# A nanobody against a DsrE/DsrF-like protein

The target was a DsrE/DsrF-like family protein from Bacillales, possibly one domain of a longer chain. The binder was a 125-residue nanobody, numbered sequentially rather than by an antibody scheme.

Target sequence: MHIGIMITAAPGSASLFTAERLIRAVLARQWNISLFFMDNGVQAMNRFLPLLTDGQPPSSENRLQCIVCAHNCEERGIQISSEIKAGSQADWARIVNEAERVMVFG

Starting nanobody: QVQLVESGGGSVQAGGSLRLSCAASGSTSRILNYGWFRQAPGKEREGVAALFTADGSTYYADSVKGRFTVSLDNAKNTVYLQMNSLKPEDTALYYCAAYVRIGSSGGVSEYTKYWGQGTQVTVSA

Folding the sequences together gives this model.
Amino acid sequence: MHIGIMITAAPGSASLFTAERLIRAVLARQWNISLFFMDNGVQAMNRFLPLLTDGQPPSSENRLQCIVCAHNCEERGIQISSEIKAGSQADWARIVNEAERVMVFG
Amino acid sequence: QVQLVESGGGSVQAGGSLRLSCAASGSTSRILNYGWFRQAPGKEREGVAALFTADGSTYYADSVKGRFTVSLDNAKNTVYLQMNSLKPEDTALYYCAAYVRIGSSGGVSEYTKYWGQGTQVTVSA
């Protein structure tokens, strides 16, 4: 199962708590997630870093991919963490094409 | 909710062209994107092309880039796949798919993929 997730919600939005809980549940089931940050959501990317470095499941595969819109980061003066791929809407298009389910957290 | 019907498949010699159509009906205003997929005998289904309805942006698999073009006629809710310079390796059952919004609440939107029945493309050497 591959789930695509877009985050556009700013830090402090209630939907970010829901997204984090969903991602943890999906990873516990050994499903794949592609997580894409854009617009005001780029401000939230560092909140999700523990899921990449600390909270990985014991499975043999890294099932969480994180990508952030580089243009939106530049507009806001935000430096992209080394754990997160700098990308664009072309990466989101690929995620949507590959995933079985897509969710947008705004 | 959304029904997708492909047409335009057939047999053609290598180097030829075909144009596939996918007519969408139902709740078409909720479609995020259209995708073309194909499955050759004994192989997994693979994504070939996609078109996003909001801005018309497109995506192509490397194996078809430069040869295939996806387009949308909004008035007819019909997405097309123009296939040029066809090769025997393009022989497959071609599917249309659409991501459709199935829910929206509390700042969260959910989309799922709907599939057509497929149309056969056969390319002879």
């Amino acid at each position: 199962m591959h789930i695509g997730i877009m985050i556009t919600a700013a830090p402090g939005s209630a939907s970010l708590f829901t997204a984090e809980r969903l991602i943890r549940a999906v990873l516990a089931r050994q499903w794949n997630i592609s997580l894409f940050f854009m617009d005001n959501g780029v401000q939230a990317m560092n909140r999700f870093l523990p899921l990449l470095t600390d909270g990985q499941p014991p499975s043999s595969e890294n099932r969480l991919q994180c990508i952030v819109c580089a243009h939106n980061c530049e507009e806001r003066g935000i430096q992209i963490s080394s754990e997160i791929k700098a990308g664009s809407q072309a990466d989101w298009a690929r995620i949507v094409n590959e995933a079985e389910r897509v969710m947008v957290f705004g | 909710q959304v029904q997708l019907v492909e047409s335009g498949g057939g047999s053609v010699q290598a180097g030829g062209s075909l144009r596939l159509s996918c007519a969408a009906s139902g709740s078409t205003s909720r479609i995020l994107n259209y995708g073309w997929f194909r499955q050759a005998p004994g192989k997994e289904r693979e994504g070939v092309a996609a078109l996003f309805t909001a801005d018309g942006s497109t995506y192509y698999a490397d194996s078809v880039k430069g040869r295939f073009t996806v387009s949308l006629d909004n008035a007819k809710n019909t997405v097309y796949l123009q296939m040029n310079s066809l090769k025997p390796e393009d022989t497959a059952l071609y599917y249309c798919a659409a991501y459709v919004r199935i829910g929206s609440s509390g700042g969260v939107s959910e989309y799922t993929k709907y599939w057509g029945q497929g149309t056969q493309v056969t390319v002879s050497a």

The site centred on the target's helix from Q89 to E98, the turn at A99 and E100, and the strand from R101 to F105, followed by the terminal G106. All structures and effects on binding described here came from computation, not experiment. Each variant was compared with the reference, the best design up to that point, initially the starting nanobody.

## Strand pairing and the helix face

S57G+S109K was predicted to be harmless. Binder position 57, in CDR2, had no lasting contact with either side chain. In CDR3, K109 kept the serine's backbone hydrogen bond to target V104, a bond that needs no particular side chain. The reference stayed.

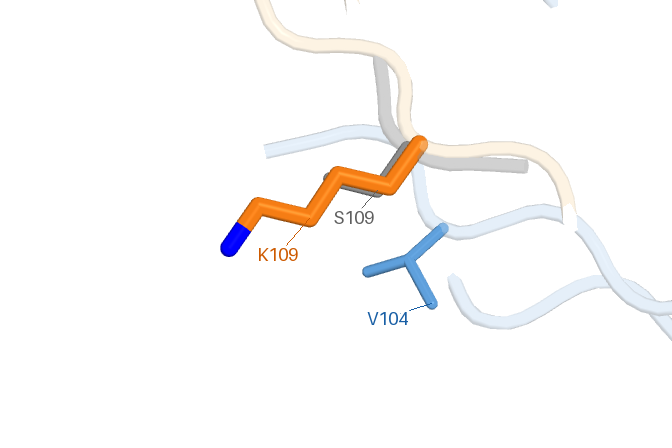
S109K beside target V104, with the old side chain gray, the new one orange and the target blue. Dashes in these pictures mark polar contacts in a single prediction; only those that persist from model to model count as bonds in the text.

Computed binding also held level with N33Q+S109A, which was not kept. In CDR1, N33 had only grazed target V96, whereas the longer glutamine lay against A93 and V96 and hydrogen-bonded to the A93 backbone. A109 preserved the strand pairing. Binder L32, A49 and A50 gained helix contacts, while E110 lost its packing against target R101. The extra contacts brought no net benefit.

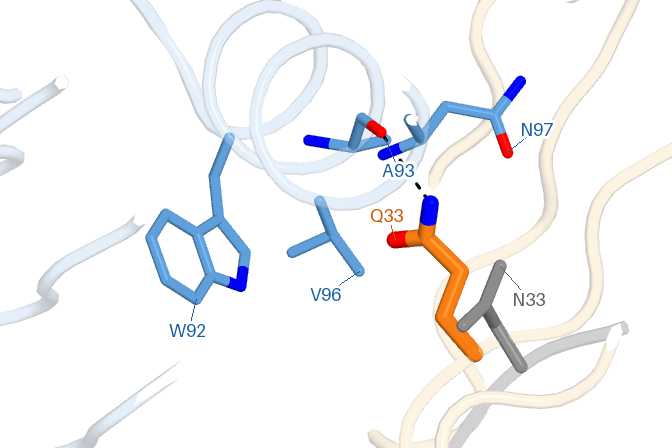
N33Q with target W92, A93, V96 and N97.

D55E+K113G was predicted to be harmful, and the complex could not be modelled reliably. Binder D55 had no regular partner, but K113 had hydrogen-bonded to the backbone of target N97 and A99. Lysine suits the exposed carbonyls at a helix end, so its removal was the likelier cause.

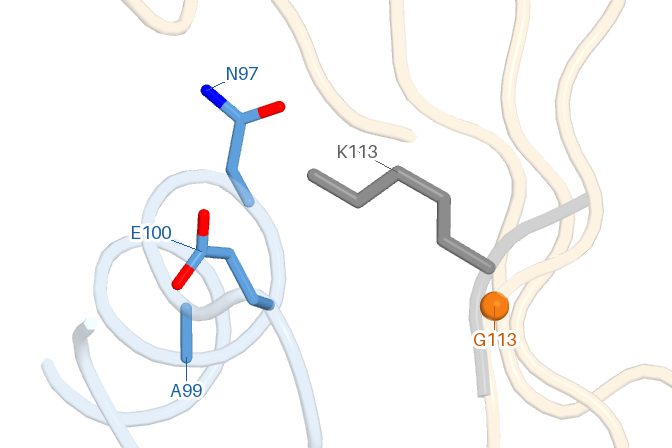
K113G near target N97, A99 and E100.

Computed binding fell sharply with N33I+Y59L+V108L, leaving the binder's placement uncertain. In the reference, binder N33 had brushed target V96, Y59 had rested on A93, and V108 on F105. All the replacements were hydrophobic, which evidently was not enough, though the blame could not be divided.

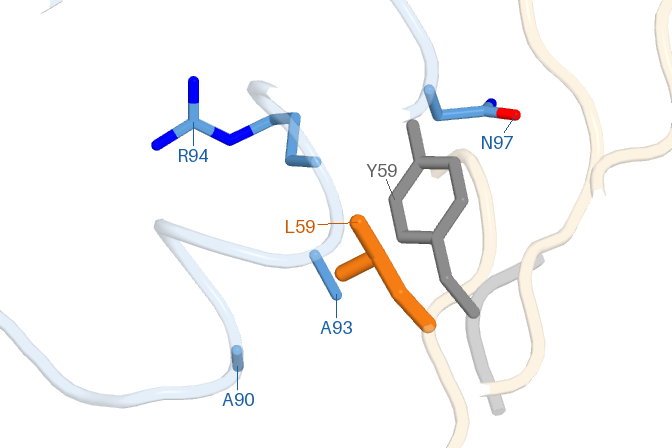
Y59L with target A90, A93, R94 and N97.

## CDR3 and the ends of the target strand

G106D+S109G lowered computed binding and gave no dependable model. Binder G106 had sat at the edge of target S15, and S109 had paired with V104. Since lysine and alanine were tolerated at 109, losing the serine hydroxyl was an unlikely explanation. Glycine may have loosened the strand, or the aspartate may have fitted poorly.

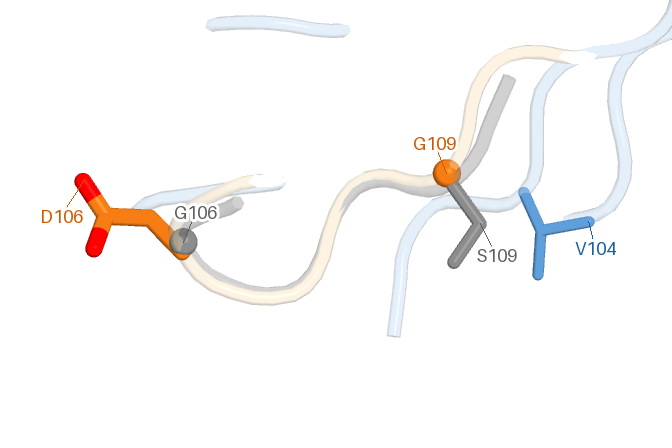
S109G and G106D, with target V104.

F52W+Y59M+K113W was predicted to be very harmful, and no convincing arrangement emerged. Binder F52 had covered target A93 and V96, with Y59 also on A93. The variant reshaped both contacts and put a bulky ring where K113 had bonded to the end of the helix, so several causes were plausible.

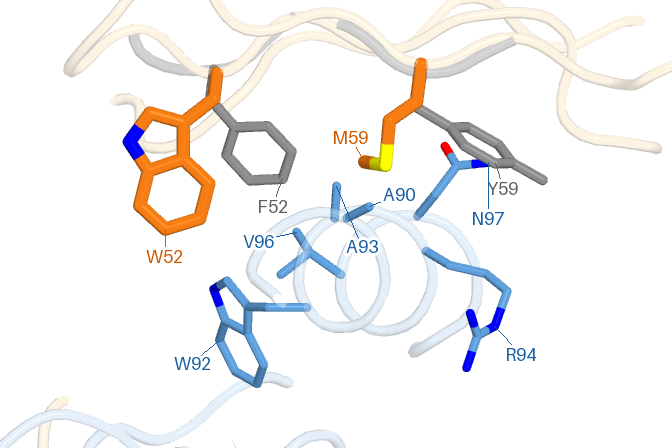
Y59M and F52W laid onto the earlier design's pose, by target A90, W92, A93, R94, V96 and N97.

With G107Q+E110L, computed binding went down and the docking became unreliable. Binder G107 had shared a backbone hydrogen bond with target G106. E110 had lain against target R101 and M103 and formed a salt bridge with the arginine, something leucine cannot do.

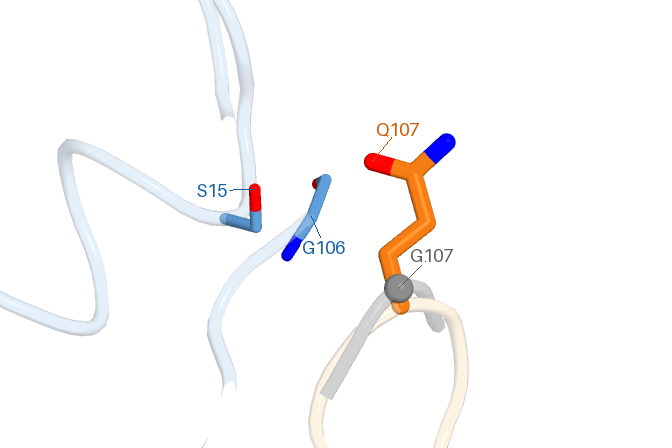
G107Q near target S15 and G106.

G107L+K113R was likewise predicted to be harmful, with no trustworthy structure. The substitutions affected the binder's links to target G106 and to the N97 and A99 backbone. Arginine retained the charge at 113, but its broader tip might have fitted less well; the leucine could equally have been responsible.

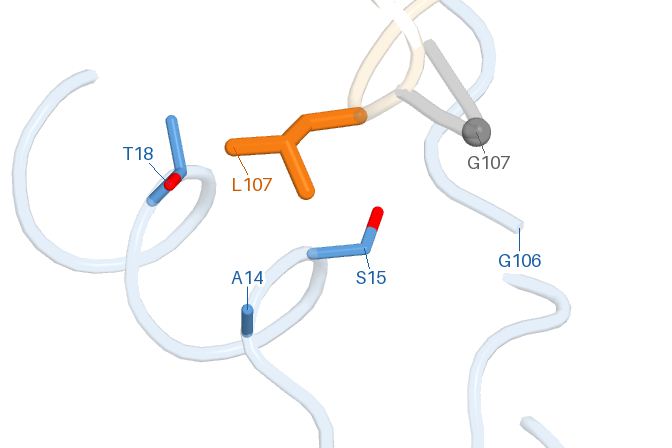
G107L with target A14, S15, T18 and G106.

## CDR1 at the helix, CDR3 at the turn

L32Y+N33A+T58A was predicted to be helpful and became the reference. Binder L32 had made no lasting contact, whereas Y32 hydrogen-bonded to target W92, whose indole NH can pair with a hydroxyl. A33 still only skimmed V96, A58 stayed clear, and binder Y59 gained a hydrogen bond to target Q89. The new bonds plausibly helped, although no substitution was tested alone.

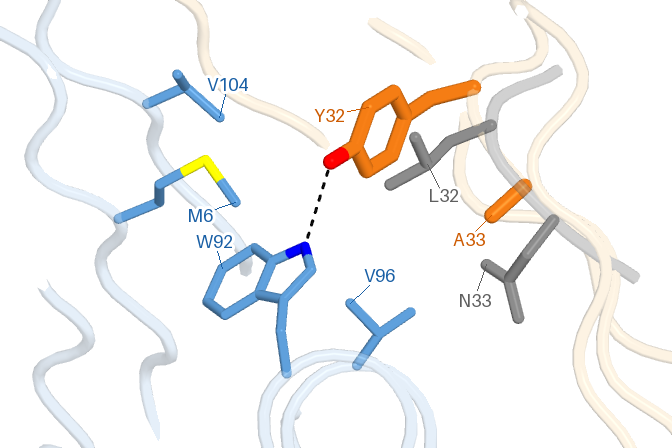
L32Y and N33A with target M6, W92, V96 and V104.

Computed binding dropped steeply with V108T+E110Q+K113N, and the nanobody adopted a different pose. T108 lost the valine's contact with target F105. Q110 lay against target R21 instead of R101 and M103, and N113 left the helix end to graze R24, D54 and G55. Removing a nonpolar contact and both charges together apparently left too little to hold CDR3 in place.

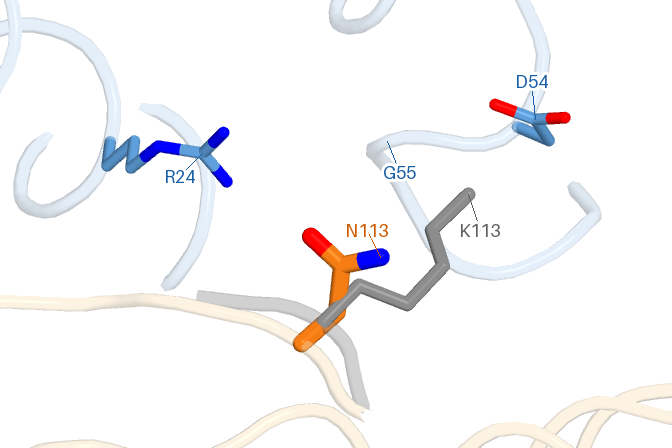
K113N near target R24, D54 and G55, with the old binder laid onto the new pose.

Y99P+G107N+E110K was predicted to be severely harmful and yielded no credible complex. Binder Y99 had contacted target V96 and V102 and bonded to the V96 and A99 backbone, while G107 had paired with G106. Proline could have distorted the base of CDR3, and K110 would have faced target R101 with a like charge.

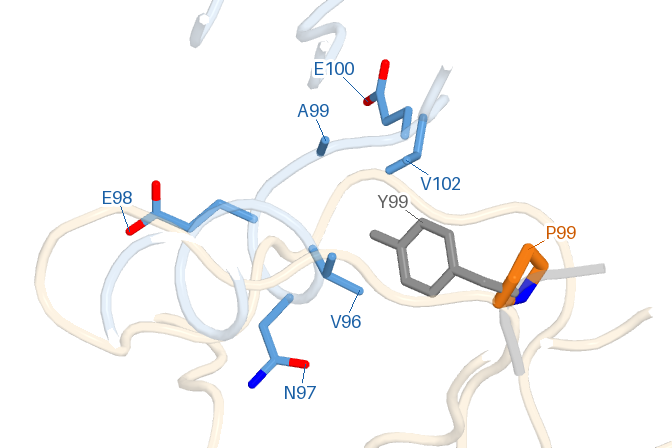
Y99P laid onto the earlier design's pose, with target V96 to E100 and V102.

## Side chains along the strand and helix

R101L+G107R raised computed binding and was carried forward. Binder position 101 had no regular target contact before or after. R107 kept the backbone bond to target G106 and also packed against it, perhaps favored by the nearby terminal carboxylate. The share due to each substitution was unknown, but glycine was clearly not required at 107.

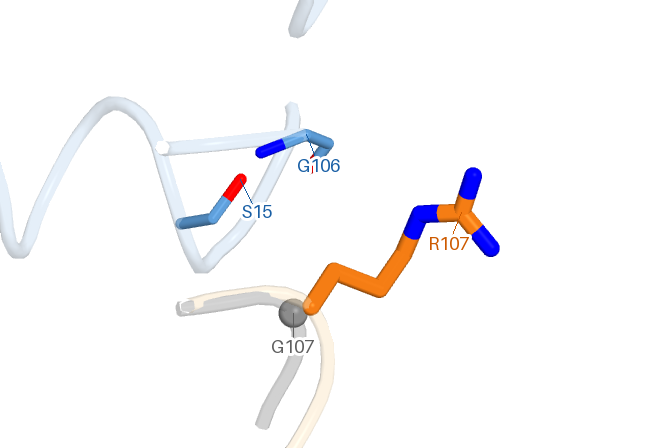
G107R beside target S15 and G106.

F52I+V108A was predicted to be harmless, and the reference was retained. Binder I52 covered target W92, A93 and V96 as the phenylalanine had, and A108 still reached F105. Binder Y59 shifted from target Q89 and A90 toward R94 and N97, which A50 also contacted. Smaller nonpolar side chains seemed adequate at both substituted positions.

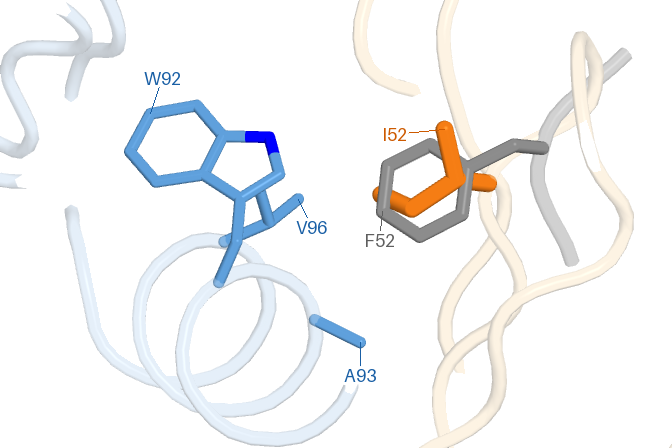
F52I with target W92, A93 and V96.

Computed binding went far down with Y99N+Y111F, and no pose could be trusted. Asparagine offered less nonpolar surface than binder Y99 to target V96 and V102. Phenylalanine could in principle have preserved Y111's backbone bond and packing with V102, but lacked its hydroxyl. Either change could have mattered.

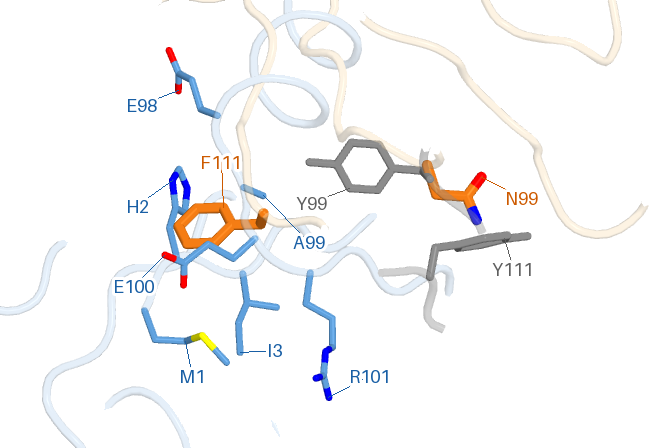
Y111F and Y99N laid onto the earlier design's pose, with target M1 to I3 and E98 to R101.

G35W+Y59Q+V108G was predicted to be very harmful, again without a reliable placement. Tryptophan may have been too large where binder G35 had just reached target N97. The variant also removed Y59's ring from target Q89, A90 and A93, and left no side chain at 108 to meet F105.

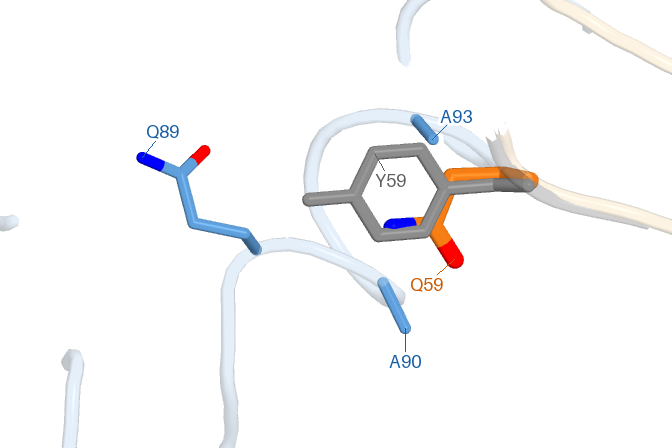
Y59Q laid onto the earlier design's pose, by target Q89, A90 and A93.

## Around target W92, V96 and N97

Y99V+S109K was predicted to be strongly helpful and became the reference. Binder V99 kept the contact with target V96 but gave up the tyrosine's hydrogen bonds and its contact with V102. K109 maintained the pairing with V104, and binder K113 gained a bond to the V96 backbone. S109K had appeared in a neutral variant earlier, which pointed to the valine without proving it. A compact nonpolar residue may have let K113 settle onto the helix end.

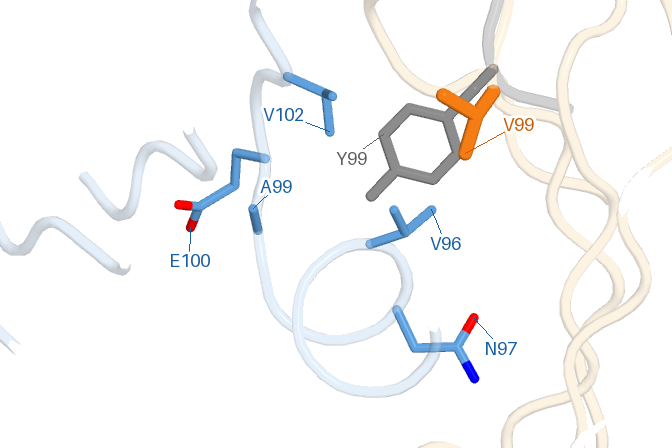
Y99V with target V96, N97, A99, E100 and V102.

Y32A+G35S lowered computed binding and was not adopted. Binder S35 hydrogen-bonded to target N97, which the glycine had only brushed, but A32 lost the tyrosine's bond to W92 and made no lasting contact. This was consistent with a useful role for Y32, though the serine might have carried a cost of its own.

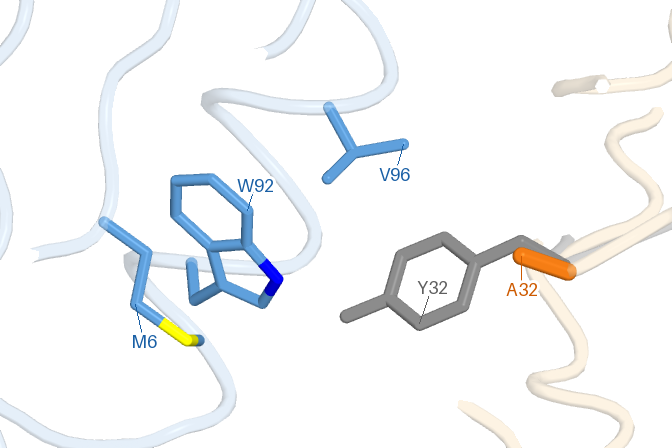
Y32A with target M6, W92 and V96.

## The complex

The best design carried L32Y+N33A+T58A+Y99V+R101L+G107R+S109K. Its predicted binding was far better than that of the starting nanobody, and its interface was modelled with confidence.

Final nanobody: QVQLVESGGGSVQAGGSLRLSCAASGSTSRIYAYGWFRQAPGKEREGVAALFTADGSAYYADSVKGRFTVSLDNAKNTVYLQMNSLKPEDTALYYCAAVVLIGSSGRVKEYTKYWGQGTQVTVSA

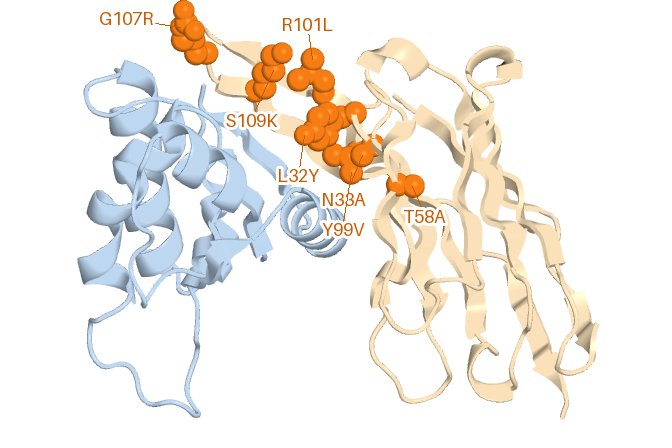
The whole final complex, with the target pale blue, the binder pale orange and side chains that differ from the start as orange spheres.

## What the target wants

The predictions favored a CDR3 that extends the target's sheet, with binder positions 107, 109 and 111 pairing through their backbones with target G106, V104 and V102. Position 109 accepted serine, alanine or lysine, and arginine suited 107. The side chains retained along this stretch were a small nonpolar residue at 108 for target F105, glutamate at 110 for R101, tyrosine at 111 for V102, and lysine at 113 for the backbone at the helix end.

On the helix, the predictions favored binder Y32 bonding to target W92, phenylalanine or isoleucine at 52 over W92, A93 and V96, tyrosine at 59 over Q89, A90 and A93, and valine at 99 against V96. Framework residues F37 and A49 met target N97.

Computed binding fell in every variant that replaced binder G35, Y59, E110 or K113, and in those with glycine at 108 or 109, or proline or asparagine at 99. These changes look best avoided, with the caution that each was seen only alongside other substitutions.